User: The target is a spore coat protein from the Terrabacteria group.

Target sequence: MELSIKEKLLLEDQRDNEAVCVKTYTEYSNRADDSVLKNIFADHAKVEQEHYDTLTKILNGQVPPMAQGQKQDNKYQFKGIHTTGTDNDKYLCENVLVAEKYVSSNYDTAIFECGDHNIRQILNHIQKEEQEHGEHIYNYMQSRGMYNVQ

Starting minibinder sequence: GVEGLPKEARLAYDILEEQADIKFELGYTKRKAKRMFRRLLKVAAEADGLTPAETAEVLELILAYVRAKFARDGDDDDNDNDND

Structure prediction before any mutation:
Amino acid sequence: MELSIKEKLLLEDQRDNEAVCVKTYTEYSNRADDSVLKNIFADHAKVEQEHYDTLTKILNGQVPPMAQGQKQDNKYQFKGIHTTGTDNDKYLCENVLVAEKYVSSNYDTAIFECGDHNIRQILNHIQKEEQEHGEHIYNYMQSRGMYNVQ
Amino acid sequence: GVEGLPKEARLAYDILEEQADIKFELGYTKRKAKRMFRRLLKVAAEADGLTPAETAEVLELILAYVRAKFARDGDDDDNDNDND
């Protein structure tokens, strides 16, 4: 399938953003104090690598299949867990939340500019996963007293 | 300088500095990094509730950091265009 020059540039930017996400989550998994947070970041790094790979396939002229109903419902729920987190881990969470919001806003732009329906659906799916990452981080931060819930 | 920033503005700056270091390790050019930081700062400023004056100050500081970090003889001086 053919992409316009503008579509290629937007998708290349998104692939580059995903490489940043992979590196960020990988490094932060090593830097986190709490093993639960280490696991969240490592899982996110893996998903961001899948996003990178999907965008690479699109840029190579492929339309890869969307993941079939593999959404992890209620992953990283901490209901009834209230412990005190570290300042280091709070900082790491705040950083990745900013990154996730940024990446999600860029997908919004790319979705409106791509002409192919199937590509739009793939980008929507990836954007949803970025928002799920934000929810995982929010839930973790809440469970560790890193937010003023009120 | 960075030391004079209010707490929320300092947090936003620190996040951007970390992102700059990661982009440098990934081989971003100075121009590409600067373009992305305008957009990234907008997200961070909204998230942290920065005033326009604080946002402008953080932007100047992060762009100065990027210029120094990405200093290469092969990069031309470039006008900073807000181009999305």

Advisor: All structures and binding effects discussed here are computed predictions, not laboratory measurements.

User: Binder I22, in helix 1, rests against target V20, K23 and T24. Assess whether I22->A damages binding.

Advisor: It does; predicted binding suffers badly, and the binder cannot be placed reliably. Alanine is probably too small to cover this patch. The starting design remains the baseline.

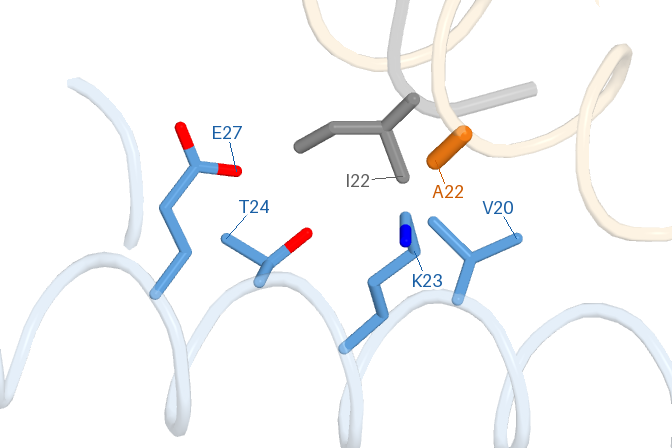
I22->A is shown with the old side chain gray, the new one orange, and target V20, K23, T24 and E27 blue. The close-ups each come from a single predicted structure, whose polar contacts are dashed; only those that persist from model to model count as bonds in the text.

User: Binder I15, in helix 1, touches target N95 and V98, while R39, in helix 2, touches target Y102 and hydrogen-bonds to N106. Do I15->Q and R39->M together make the binder stickier?

Advisor: No, it is predicted to be far less sticky, with no dependable pose. Lost nonpolar contact or a lost hydrogen bond could be responsible, but neither mutation is isolated. Both are dropped.

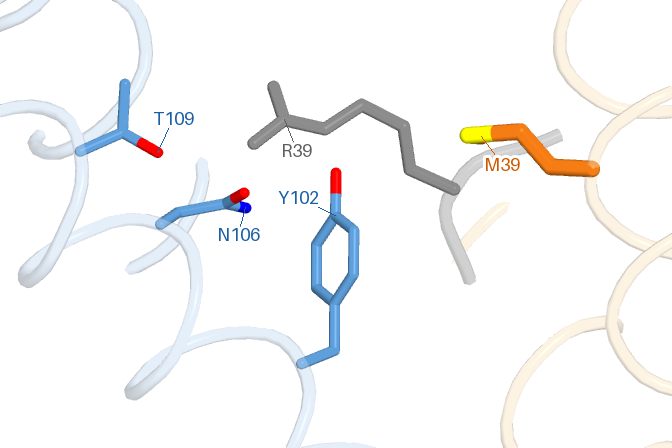
R39->M is overlaid on the earlier pose beside target Y102, N106 and T109.

User: Binder R35, in helix 2, forms a salt bridge with target D13. Would R35->Y be worth keeping alongside R39->H, which replaces the arginine contacting target Y102 and N106?

Advisor: No, predicted binding declines sharply, leaving the pose uncertain. The reach or charge of at least one arginine probably matters.

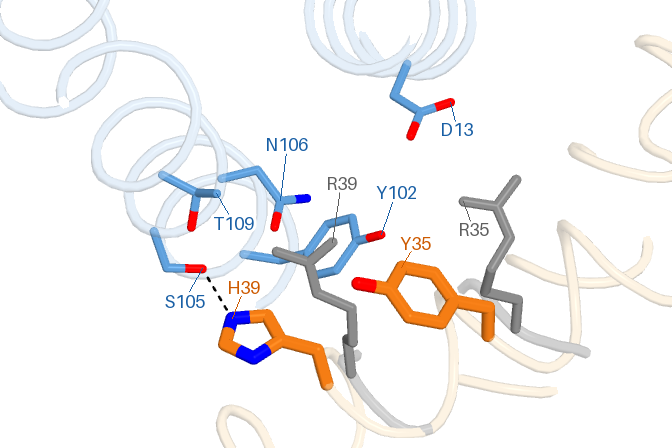
R35->Y and R39->H appear with target D13, Y102, S105, N106 and T109.

User: Binder Y28, in a loop, touches target V20 and hydrogen-bonds to the backbone of target D16. Does Y28->K strengthen or weaken the complex?

Advisor: It greatly weakens the modelled complex, so the baseline stands. No convincing arrangement emerges; a charged lysine may be a poor neighbor for nonpolar target V20.

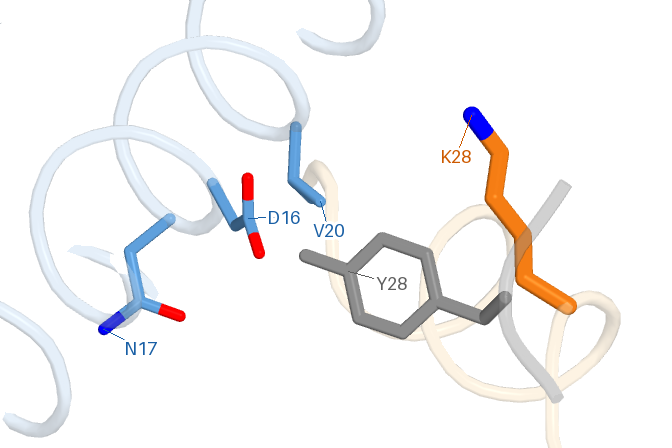
Y28->K is overlaid on the earlier pose near target D16, N17 and V20.

User: Binder D48, in helix 2, makes no consistent target contact. Indicate whether D48->R raises, lowers, or preserves binding.

Advisor: It raises predicted binding, making this candidate the baseline. The arginine lies against target E94 and forms a salt bridge with it, so a long, positive side chain likely suits this acidic spot. Binder V43 also gains contact with target V98, while binder D14 and Q19 lose hydrogen bonds to target Y91 and N95, respectively.

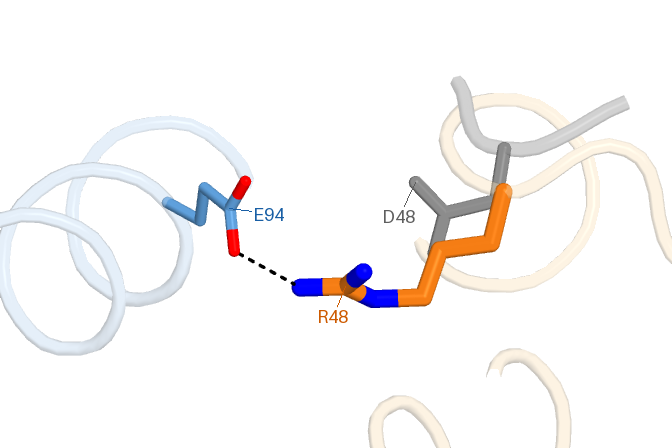
D48->R is shown with target E94.

User: Binder E25, in helix 1, leans on target K23. Assess whether E25->W damages binding.

Advisor: It does; computed binding suffers severely, and the mutation is dropped. There is no trustworthy pose, but bulky, neutral tryptophan plausibly suits that positive lysine less than glutamate does.

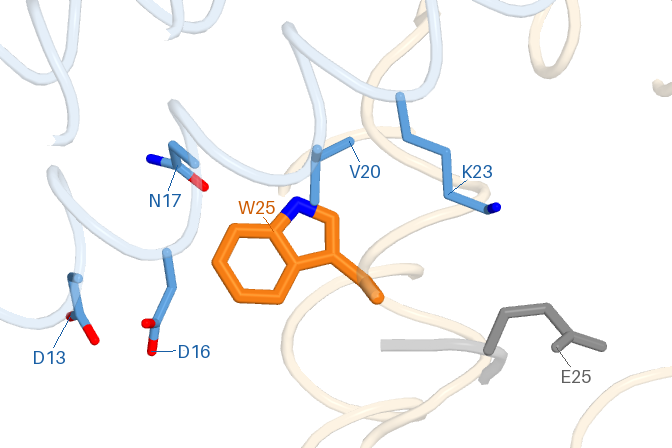
E25->W is overlaid on the earlier pose with target D13, D16, N17, V20 and K23.

User: The binder's own K23, in helix 1, only grazes target V20. Does K23->M make the binder stickier?

Advisor: Yes, stickier in the prediction, and it joins the baseline. Methionine also just brushes target V20, while binder E18 gains contact with target Y28. These small changes do not clearly explain the gain.

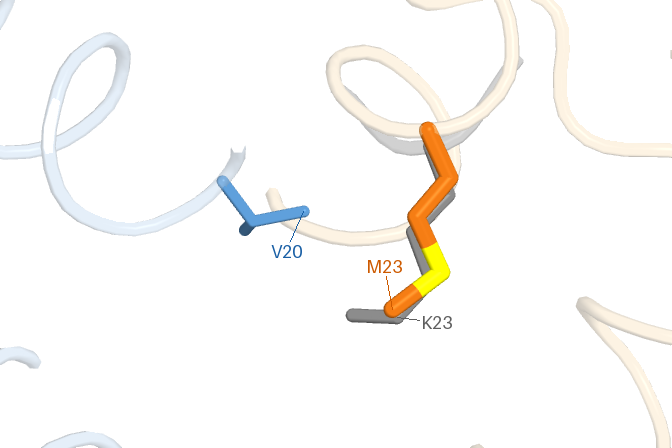
K23->M appears beside target V20.

User: Binder L26, in helix 1, sits against target A19, V20 and K23. If L26->F were adopted, would it be worth keeping?

Advisor: No, predicted binding declines with it. Phenylalanine meets the same residues, but its rigid ring may fit them less comfortably. Binder K32 loses packing against target D16, although binder A44 gains contact with target V98.

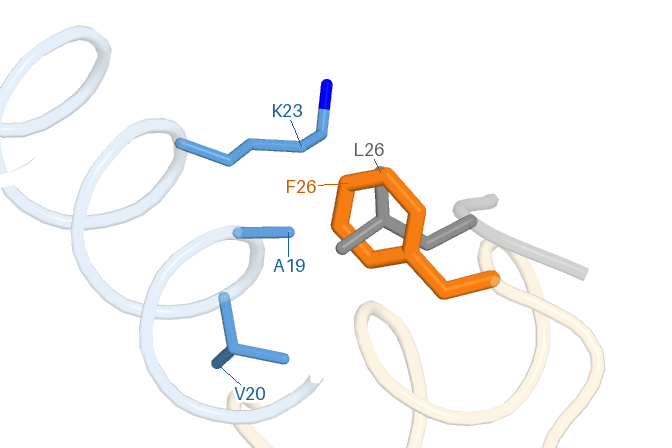
L26->F is shown with target A19, V20 and K23.

User: Binder Y28 now touches target D16 and V20, retaining its hydrogen bond, while F37, in helix 2, has no regular target partner. Do Y28->L and F37->V strengthen or weaken the complex?

Advisor: They strengthen the modelled complex, and both enter the baseline. Leucine touches target D16 without the hydrogen bond, and valine finds no steady partner. Binder D14 and E18 lose packing against target Y91 and Y28, respectively, and binder K32 loses a salt bridge to target D13. The contacts do not explain the gain, and neither mutation can take sole credit.

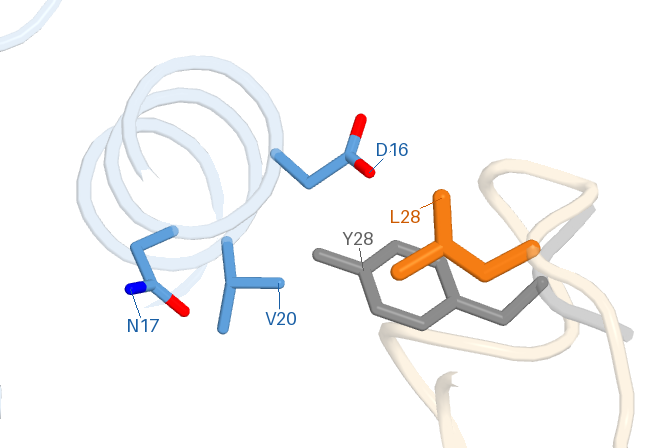
Y28->L appears with target D16, N17 and V20.

User: Binder L63, in helix 3, has no lasting target contact. Indicate whether L63->M raises, lowers, or preserves binding.

Advisor: It preserves predicted binding, probably because methionine also stays out of the interface. The baseline is unchanged.

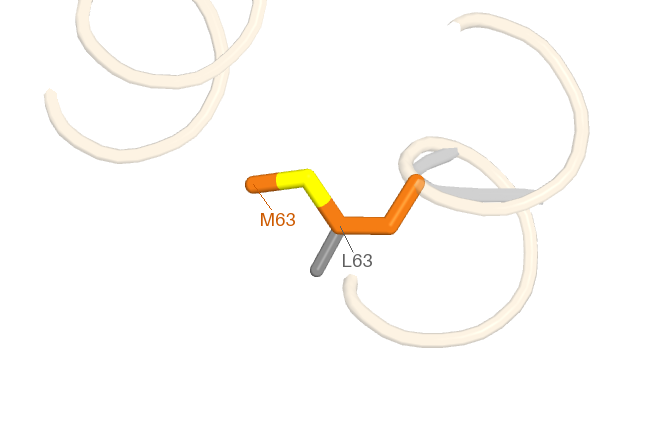
L63->M is shown with no target residue near enough to draw.

User: In helix 2, binder L40 touches target Y102, and binder V43 touches target V98, K101 and Y102. Assess whether L40->K with V43->L damages binding.

Advisor: It doesn't; predicted binding is stable, and the baseline stays. Lysine still meets target Y102, presumably through its hydrocarbon stem, while leucine keeps target K101 and Y102 but loses V98. Target Y91 trades its hydrogen bond with binder E18 for bonds to the backbone of binder L11 and I15.

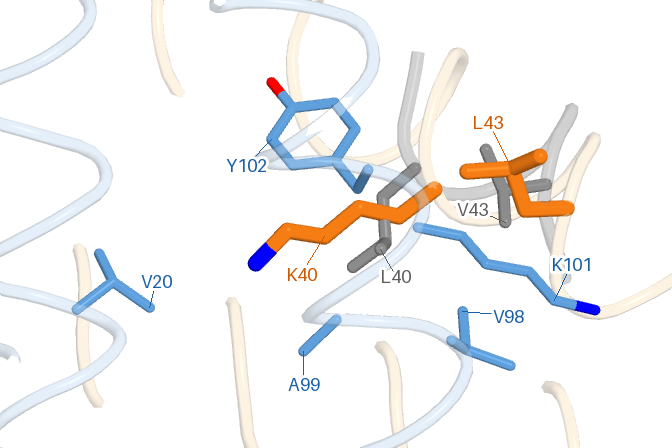
L40->K and V43->L appear with target V20, V98, A99, K101 and Y102.

User: Binder K32, in helix 2, forms a salt bridge with target D16. Does K32->N make the binder stickier?

Advisor: No, it is expected to be about equally sticky. Asparagine scarcely reaches target D16, suggesting that this salt bridge is dispensable. The baseline keeps lysine.

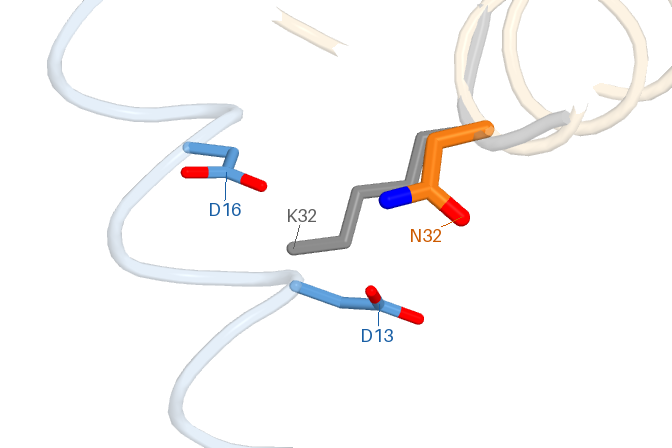
K32->N is shown near target D13 and D16.

User: Binder V43 still contacts target V98, K101 and Y102. If V43->L were adopted alone, would it be worth keeping?

Advisor: Not especially; predicted binding barely changes, so valine stays. Leucine again keeps target K101 and Y102 but loses V98, and binder K32 switches its salt bridge from target D16 to D13. Either branched side chain seems adequate.

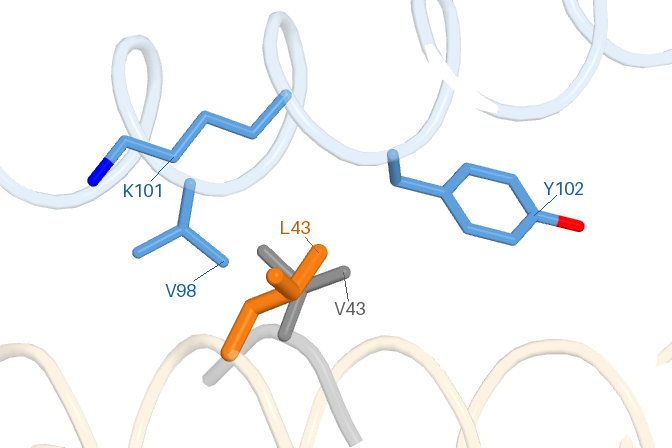
V43->L appears beside target V98, K101 and Y102.

User: Binder M23 skims target V20, and binder L40 rests on target Y102. Do M23->V and L40->V strengthen or weaken the complex?

Advisor: They do neither in the prediction, and are not carried forward. Both valines keep those contacts, suggesting that smaller side chains suffice. Binder M36 gains contact with target V20, and binder K32 exchanges its salt bridge with target D16 for bonds to D13 and N17.

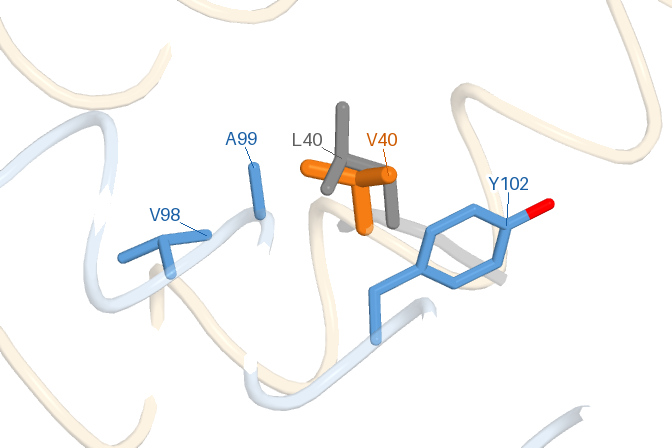
L40->V is shown with target V98, A99 and Y102.

User: Binder I15 now touches only target N95. Indicate whether I15->F raises, lowers, or preserves binding.

Advisor: It raises predicted binding, and this candidate becomes the baseline. Phenylalanine spans target N95 and V98, and the backbones of binder F15 and L11 hydrogen-bond to target Y91. Binder A44 and R48 gain packing against target V98 and E94, respectively. The larger ring probably fills this patch better, although binder E18 loses its hydrogen bond to target Y91 and binder E25 its packing against target K23.

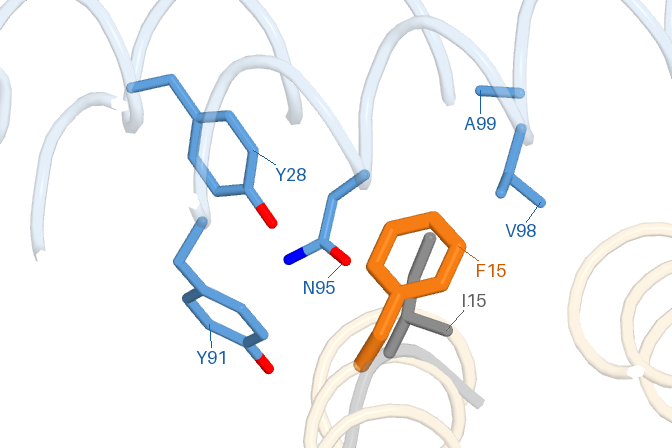
I15->F appears with target Y28, Y91, N95, V98 and A99.

User: Binder I22 now contacts target V20, K23, T24 and E27. Assess whether I22->L damages binding.

Advisor: It doesn't; computed binding is stable, and isoleucine stays. Leucine keeps all but target E27, and binder R48 gains contact with target Y91. Unlike alanine, leucine apparently supplies enough nonpolar bulk.

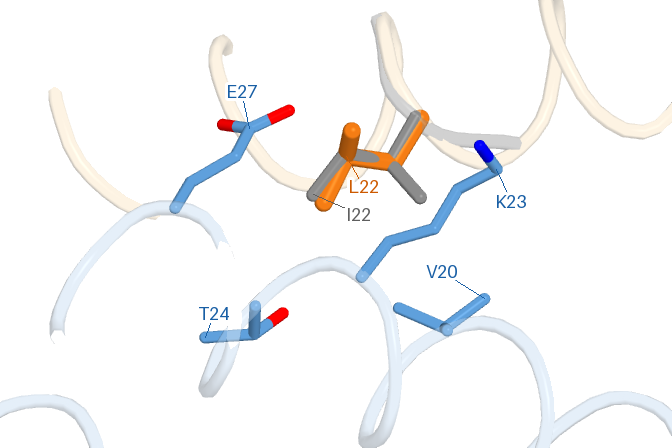
I22->L is shown with target V20, K23, T24 and E27.

User: Which candidate ranks highest overall?

Advisor: The one combining I15->F, K23->M, Y28->L, F37->V and D48->R. Its predicted binding is far better than the starting design's, and its interface is modelled with confidence.

Final sequence: GVEGLPKEARLAYDFLEEQADIMFELGLTKRKAKRMVRRLLKVAAEARGLTPAETAEVLELILAYVRAKFARDGDDDDNDNDND

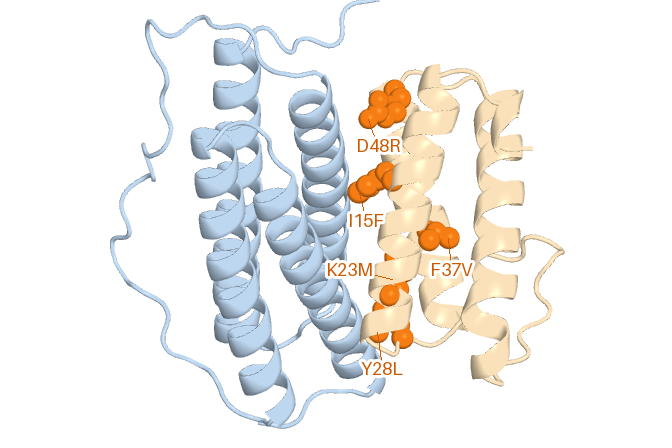
The final complex has the target in pale blue, the binder in pale orange, and the mutated side chains as orange spheres.

User: What does this target want from a binder?

Advisor: The predictions favor nonpolar side chains fitted to the target's helices, flanked by complementary charges. On binder helix 1, that means phenylalanine at 15 against target N95 and V98, isoleucine or leucine at 22 against target V20, K23 and T24, and leucine at 26. Binder E18 and E25 pair with target R31 and K23, though E18 is never varied.

On binder helix 2, they favor arginine at 48 opposite target E94, and retaining R35 and R39 near target D13 and Y102, though those two are changed only in double mutants. Binder positions 32, 40 and 43 appear more tolerant. Methionine at binder 23, and leucine at 28 together with valine at 37, are favored for unclear reasons.

The predictions argue against shrinking binder 22 to alanine, placing large aromatics at 25 or 26, or putting lysine at 28.